# Side-chain swaps in a minibinder against cysteinyl-tRNA synthetase

The target is cysteinyl-tRNA synthetase from Gammaproteobacteria.

Target sequence: MASITEGNLSFIFEFDAVKFDDTSYYREYFSRIQNDIAAVDIVAVNNGIGYLIEIKDYTHPDTENLSSNDLIEAIIKKVISTLSAILPMKNSATDPAEKKIAKDFAKSSEIRIVLHIEKPPPRRTLKQSCYDFQNIETSLKRKLKPIDAHPKVVSKENLSGLPWVVI

Starting binder: SSSSSSEEKKRRALAQLEANFRSVEEFLEELNRRGEEIDPSLASRIMRLLMREMERIGEELEEERRRRQ

Here is the predicted structure of the unmutated complex.
């Protein structure tokens, strides 16, 4: 069981999960590559499925209001960076819990990308649309085809059957 | 200018992707030295995603350069 808080949200898992930027490995990996490496918020593993979870909580005043295309690009960058960091983590992490989740992730047959959005930004008449969850999912699926990720865009109201609870 | 700012962001993104690619290469070389087995399908899929994104951004930078000429 793991409980991870991000902003105003608490994610509760009945399986192994970590807040990735809180790991000792992320901090060591970060110092070797670039100061400003982006990663997803949560990494979790259950039943041969590796989950990468990015959270966009627009109730927080500091959350950058991106167009859908810019949001998709940011997610792709975070997914790539996180996957690239997880592979060496299996052998290079010193914390046993971090090594364990990296080993389990490396054995996973499926990768699932989850974008969790709360209170999407309001629509603007000139430049913005409402975030269309289905269109974002379709774009992410297309761009992530090489890893066959089956991405989902969800919120507290509709977790689409994902196996955790958000408070 | 706004064109120069967009080009700079793409160059930075490409540099990060190249660093990620080298990190995965270093990992694979280390595993080979140790004689350890991994699921090569996962590493191959990540490498393909990295290469595809580097190619895409490279093409966008090339197109922006042609428009300036």
């Amino acid at each position: 069981m793991a409980s991870i808080t991000e902003g105003n949200l608490s994610f509760i898992f009945e399986f192994d999960a970590v807040k990735f930027d809180d790991t000792s490995y992320y901090r060591e990996y970060f110092s070797r590559i670039q100061n400003d490496i982006a990663a997803v918020d949560i990494v979790a593993v259950n039943n041969g499925i590796g989950y990468l979870i990015e959270i966009k909580d627009y109730t927080h005043p500091d959350t950058e209001n991106l167009s859908s295309n810019d949001l998709i690009e940011a997610i792709i960058k975070k997914v790539i960076s996180t996957l690239s960091a997880i592979l060496p983590m299996k052998n290079s992490a010193t914390d046993p819990a971090e090594k364990k989740i990296a080993k389990d992730f490396a054995k996973s047959s499926e990768i699932r990308i989850v974008l969790h959005i709360e209170k999407p930004p309001p629509r603007r008449t000139l430049k913005q649309s409402c975030y269309d969850f289905q269109n974002i999912e379709t774009s992410l699926k297309r761009k992530l085809k090489p890893i066959d990720a089956h991405p989902k865009v969800v919120s507290k109201e509709n977790l689409s059957g994902l196996p955790w609870v958000v408070i | 200018s706004s064109s120069s700012s967009s080009e700079e962001k793409k160059r930075r993104a490409l540099a990060q992707l190249e660093a990620n690619f080298r990190s995965v290469e270093e990992f694979l070389e280390e595993l080979n030295r140790r004689g350890e087995e991994i699921d090569p399908s996962l590493a191959s899929r990540i490498m393909r995603l990295l290469m595809r994104e580097m190619e895409r951004i490279g093409e966008e930078l090339e197109e922006e350069r042609r428009r300036r000429q």

All structures and outcomes here are computed by a model rather than measured, and real binding may differ.

## R45F/E53R

Problem: Binder Arg45 and Glu53, in helix 2, have no dependable contacts because the starting design cannot be placed reliably. How do phenylalanine and arginine fare?

Solution: The candidate ranks worse. Its placement is also uncertain, so contacts offer no explanation.

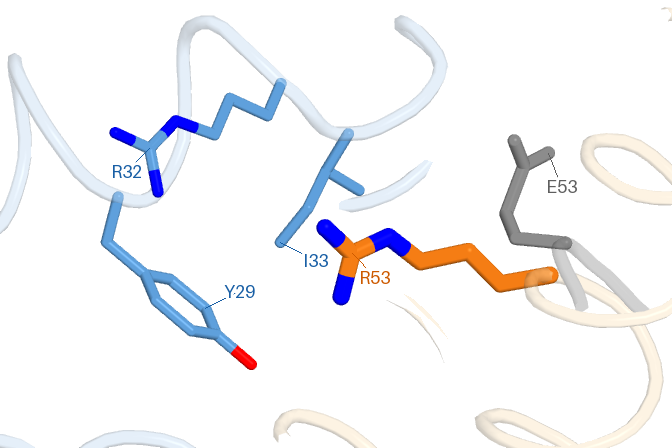
E53R near target Tyr29, Arg32 and Ile33, with the old binder laid onto the new pose (old side chain gray, new orange, target residues blue). These views use one predicted model apiece and draw its polar contacts as dashes; the text counts only contacts that most of the models share.

## S23V

Problem: Ser23, in binder helix 1, has no established partner. What does valine do?

Solution: It comes out ahead in the prediction, and S23V joins the incumbent. The binder now docks convincingly, with Val23 against target Pro88. A small nonpolar group probably suits the proline ring better than a hydroxyl does.

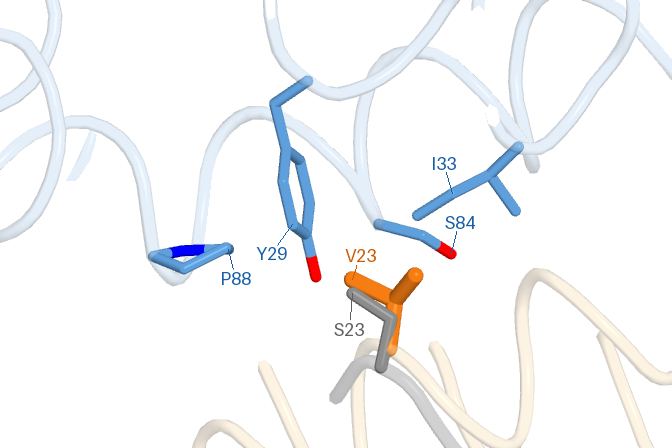
S23V with target Tyr29, Ile33, Ser84 and Pro88.

## L17I/L49V

Problem: Leu17 in helix 1 touches target Ile80, while Leu49 in helix 2 meets target Ile80, Pro146 and Ile147. What if both become beta-branched?

Solution: The pair ranks far worse. No reliable binding mode remains. Altered packing around Ile80 may be responsible, but this candidate cannot separate the swaps.

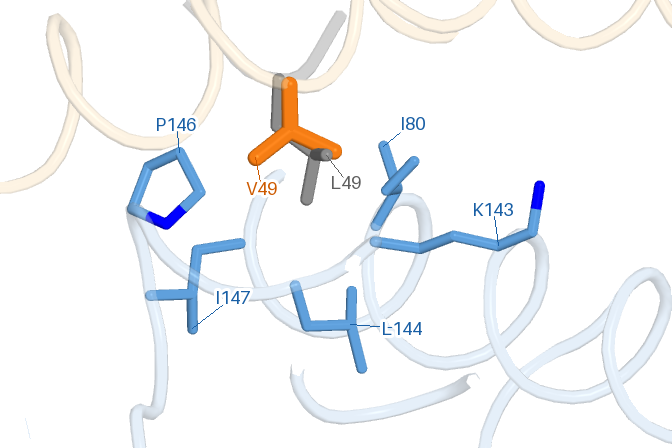
L49V with target Ile80, Pro146 and Ile147.

## F27K

Problem: Phe27 in helix 1 rests on target Leu87 and Pro88. How does lysine compare?

Solution: The swap is predicted to destabilize the complex severely. The docking becomes uncertain, probably because a flexible, charged chain replaces a broad ring on a nonpolar patch.

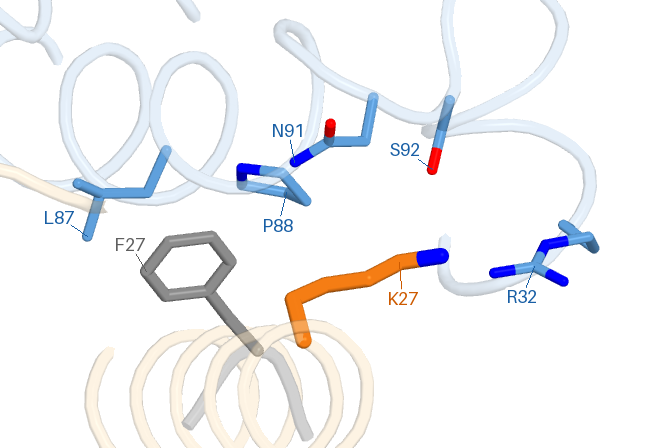
F27K with target Leu87, Pro88 and Asn91.

## E36F/R45A

Problem: Binder loop residue Glu36 has no lasting contact. Arg45 lies against target Pro146 and Ile147 and hydrogen-bonds to the latter's backbone. What do phenylalanine and alanine bring?

Solution: The candidate falls far behind in the prediction. It has no dependable placement. Alanine lacks arginine's reach and hydrogen-bonding group, a plausible cause, though Phe36 may contribute.

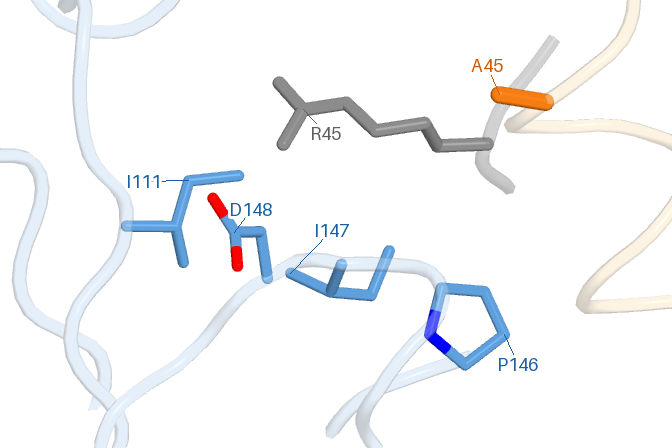
R45A laid onto the earlier design's pose, near target Pro146 and Ile147.

## F27M/L49Q

Problem: Binder Phe27 covers target Leu87 and Pro88, and binder Leu49 meets target Ile80, Pro146 and Ile147. How do methionine and glutamine compare?

Solution: Together they are computed to be highly unfavorable. The binder loses its defined position. Removing the ring or putting an amide among nonpolar residues could each explain this.

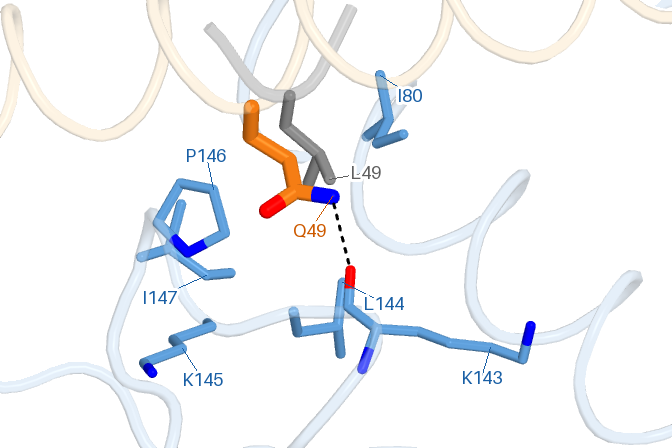
L49Q with target Ile80, Pro146 and Ile147.

## Q16T/E53F

Problem: Gln16 in helix 1 grazes target Ile37, Ala38 and Lys77, while binder Glu53 leans on target Ile76. What follows from threonine and phenylalanine?

Solution: This candidate ranks far worse. Its docking is unresolved. Threonine has less reach, and phenylalanine removes a negative charge near target Lys143, so either might be responsible.

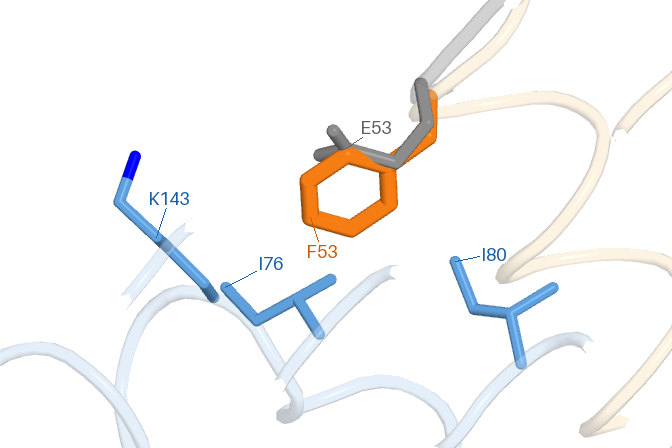
E53F with target Ile76, Ile80 and Lys143.

## Q16W/F27M

Problem: Binder Gln16 only brushes target Ile37, Ala38 and Lys77, whereas binder Phe27 sits against target Leu87 and Pro88. What happens with tryptophan and methionine?

Solution: The candidate is predicted to bind far more weakly. No trustworthy arrangement emerges. Both candidates containing F27M share this result, suggesting the ring matters, although tryptophan could also fit poorly.

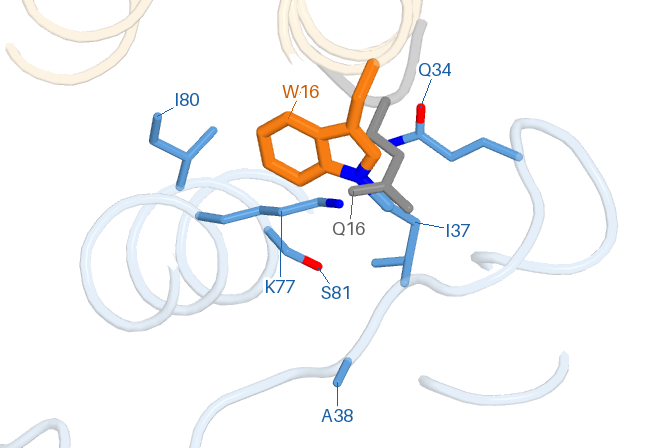
Q16W with target Ile37, Ala38, Lys77 and Ser81.

## I38R/L49V

Problem: Ile38, in the binder's loop, skims target Lys90. Binder Leu49 contacts target Ile80, Pro146 and Ile147. How do arginine and valine fare?

Solution: The pair ranks better, and both swaps enter the incumbent. Val49 keeps all three partners, while Arg38 has no persistent contact. Binder Arg45 gains a hydrogen bond to the target's Pro146 backbone but stops packing against Ile147, and binder Arg52 leaves Pro146.

Replacing an exposed isoleucine with a charged residue may help, though neither swap is isolated. Valine's acceptability here casts suspicion on L17I in the earlier pairing.

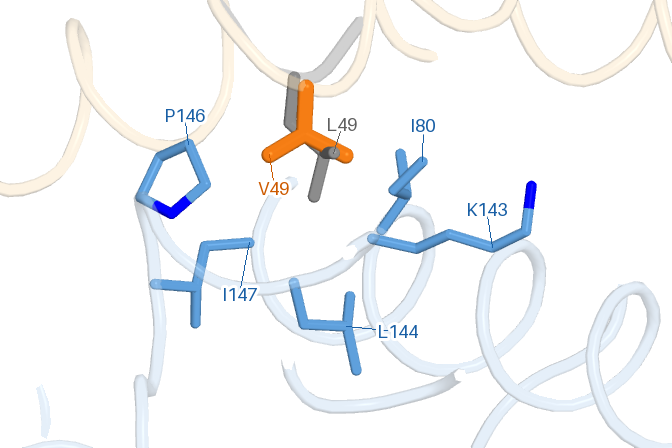
L49V with target Ile80, Pro146 and Ile147.

## R12K/R45L

Problem: Arg12 in helix 1 has no regular partner, while binder Arg45 hydrogen-bonds to the backbone of target Pro146 and Ile147. What do lysine and leucine change?

Solution: The result is computed to be unfavorable. Lys12 remains unengaged, and Leu45 packs against both target residues without the hydrogen bonds. Binder Ala43 gains target Leu87, but binder Asn20 and Glu53 lose target Ile80 and Ile76, respectively. Nonpolar contact probably cannot replace arginine's backbone bonds.

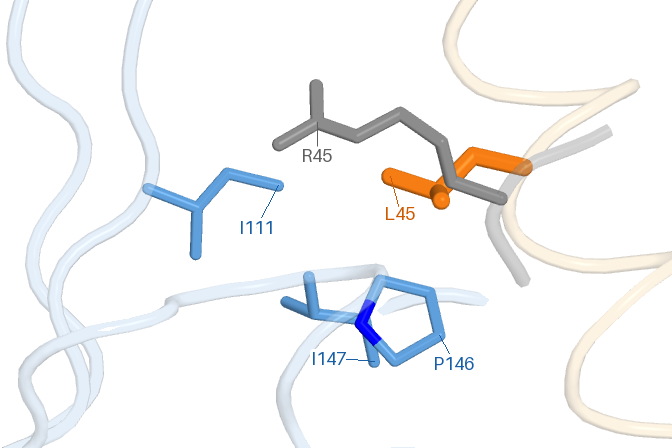
R45L with target Ile111, Pro146 and Ile147.

## R34Q/R45E

Problem: Arg34 in helix 1 lightly touches target Asn91, and binder Arg45 bonds to the backbone of target Pro146 and Ile147. How do glutamine and glutamate compare?

Solution: The prediction puts this candidate far behind. It cannot be docked reliably. Glutamate cannot donate hydrogen bonds to backbone carbonyls, which makes R45E the likelier cause, though R34Q may contribute.

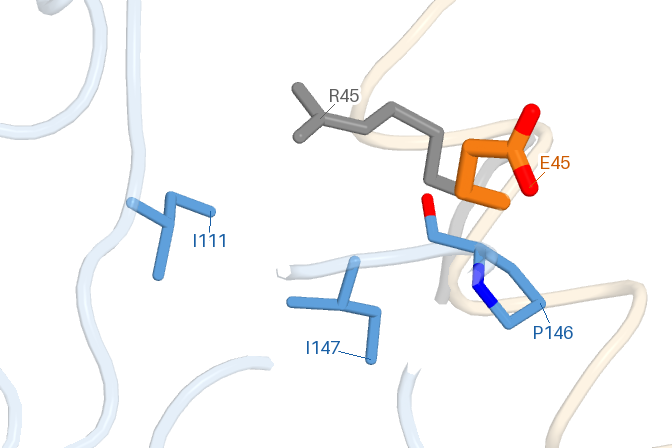
R45E with target Ile111, Pro146 and Ile147.

## L31F/E53R

Problem: Leu31 in helix 1 grazes target Asn91, and binder Glu53 rests against target Ile76. What is the effect of phenylalanine and arginine?

Solution: The swaps are predicted to destabilize the complex greatly. The binding mode is left undefined. Arg53 might be repelled by target Lys143, or the bulkier Phe31 might disturb the binder's packing.

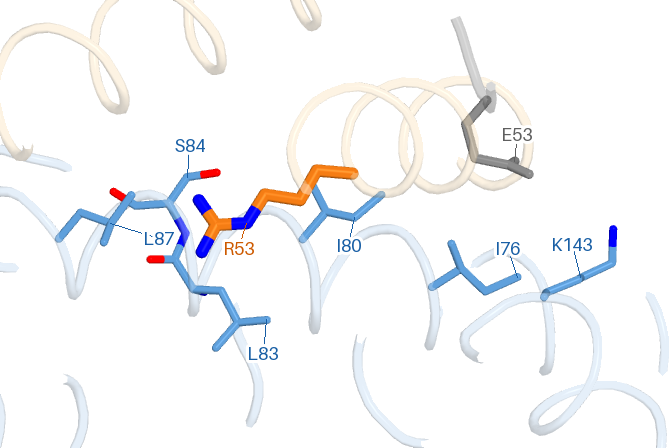
E53R laid onto the earlier design's pose, near target Ile76, Ile80 and Lys143.

## Q16Y/L50I

Problem: Binder Gln16 now hydrogen-bonds to the backbone of target Asp36, and Leu50 in helix 2 touches target Ile80. What do tyrosine and isoleucine do?

Solution: The candidate is predicted to bind more tightly and becomes the incumbent. Tyr16 packs against target Ile37, Lys77 and Ser81, and hydrogen-bonds to Ser81 and the backbone of Ala38 and Lys77. Ile50 keeps target Ile80, binder Leu17 loses it, and binder Glu53 gains a salt bridge to target Lys143.

Tyrosine's combination of ring and hydroxyl probably suits this partly polar site, although L50I may share the credit.

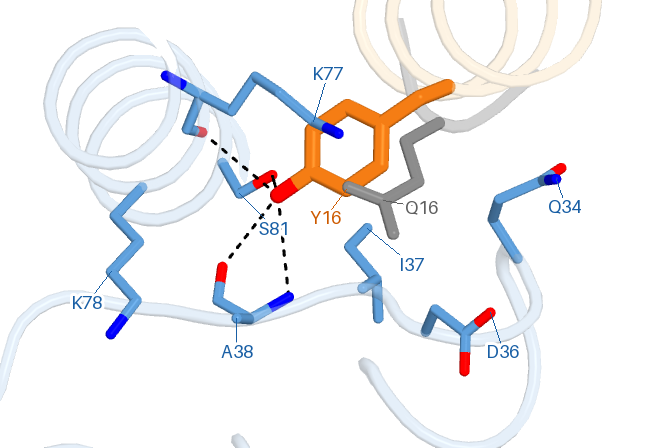
Q16Y with target Asp36, Ile37, Ala38, Lys77 and Ser81.

## Y16E/S44L

Problem: Binder Tyr16 engages target Ile37, Ala38, Lys77 and Ser81, while Ser44 in helix 2 has no consistent contact. How do glutamate and leucine fare?

Solution: They rank worse. Glu16 contacts only target Lys77, forming a salt bridge, and Leu44 finds no steady partner. Binder Leu42 gains target Ile111, but binder Val23 and Phe27 lose target Pro88 and Lys90, respectively. The charge pair probably repays too little of what tyrosine supplied.

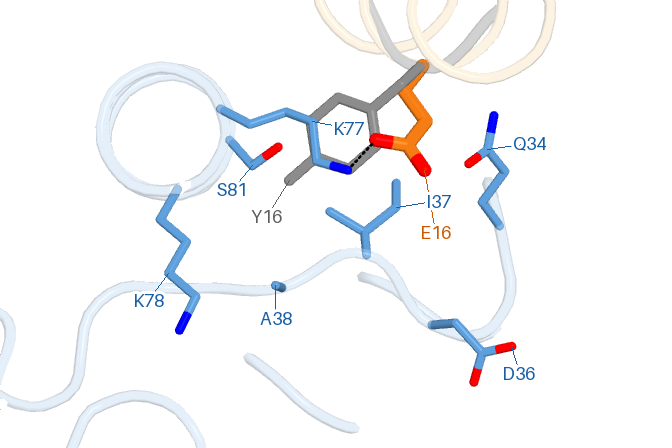
Y16E with target Ile37, Ala38, Lys77 and Ser81.

## V49L

Problem: Binder Val49 sits against target Ile80, Pro146 and Ile147. What does restoring leucine do?

Solution: The ranking is essentially unchanged, and the incumbent keeps valine. Leu49 adds target Leu144, while binder Arg48 loses target Pro146 and binder Glu53 loses its salt bridge. These changes may cancel. The tie hints that I38R drove the earlier gain, although the background has since changed.

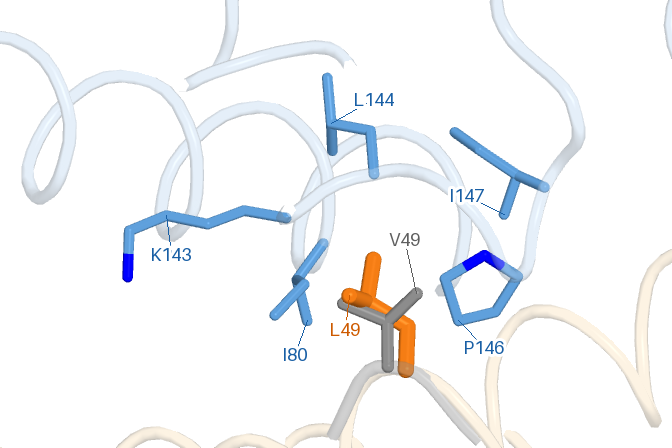
V49L with target Ile80, Leu144, Pro146 and Ile147.

## S2P/Y16E

Problem: Ser2, in the binder's N-terminal tail, makes no lasting contact. Binder Tyr16 touches target Ile37, Ala38, Lys77 and Ser81. What comes of proline and glutamate?

Solution: The pair comes out behind in the prediction. Pro2 stays unengaged, Glu16 again packs and pairs with target Lys77, and binder Leu42 again reaches target Ile111. Two similar results with different companion swaps point to the loss of tyrosine as the likely cause.

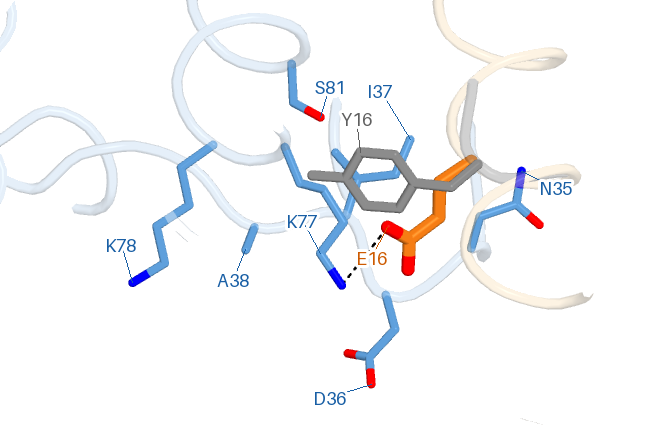
Y16E with target Ile37, Ala38, Lys77 and Ser81.

## V23M

Problem: Binder Val23 nestles among target Tyr29, Ser84 and Pro88. How does methionine compare?

Solution: The swap is computed to be unfavorable. Met23 keeps Ser84 and reaches target Ile33 but gives up Tyr29 and Pro88, while binder Glu53 loses target Ile76. This spot seems to prefer a compact nonpolar side chain.

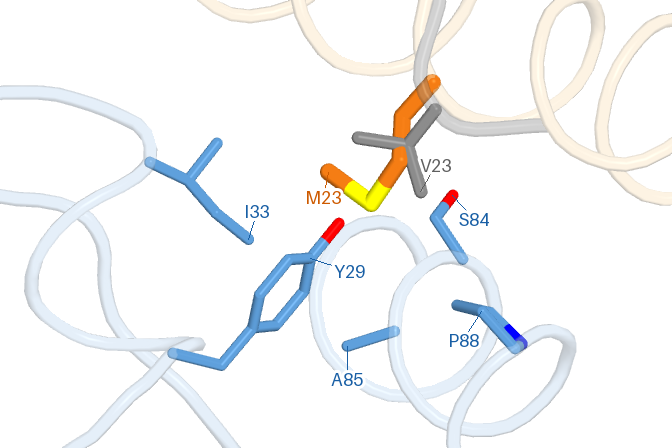
V23M with target Tyr29, Ile33, Ser84 and Pro88.

## The resulting design

The best design carries Q16Y/S23V/I38R/L49V/L50I. It ranks far better than the start, and its interface is predicted with confidence.

Final binder: SSSSSSEEKKRRALAYLEANFRVVEEFLEELNRRGEERDPSLASRIMRVIMREMERIGEELEEERRRRQ

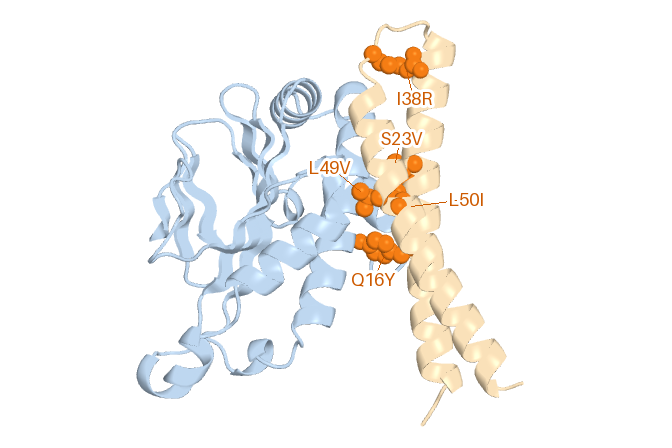
The whole final complex, with the target pale blue, the binder pale orange and side chains that differ from the start as orange spheres.

## What this target wants from a binder

On binder helix 1, the predictions favor tyrosine at 16, packing and hydrogen bonding around target Lys77 and Ser81. They also favor compact valine at 23 beside target Pro88, and phenylalanine at 27 over target Leu87 and Pro88.

On helix 2, they favor arginine at 45 for the backbone of target Pro146 and Ile147, valine or leucine at 49 against target Ile80, and glutamate at 53 near target Ile76 and Lys143. The evidence for positions 16, 45 and 53 comes from paired swaps and is less direct.

Binder Asn20, Val24, Leu42, Ile46 and Ile50 complete the modelled packing along the target helix from Ile80 to Leu87. At the edges, binder Arg12 and Arg56 form salt bridges with target Asp36 and Glu73, respectively, though Arg56 also lies near the like-charged Lys143.

The predictions argue against serine or methionine at 23, losing the ring at 27, replacing Arg45 or Glu53, and trading Tyr16's network of contacts for a salt bridge.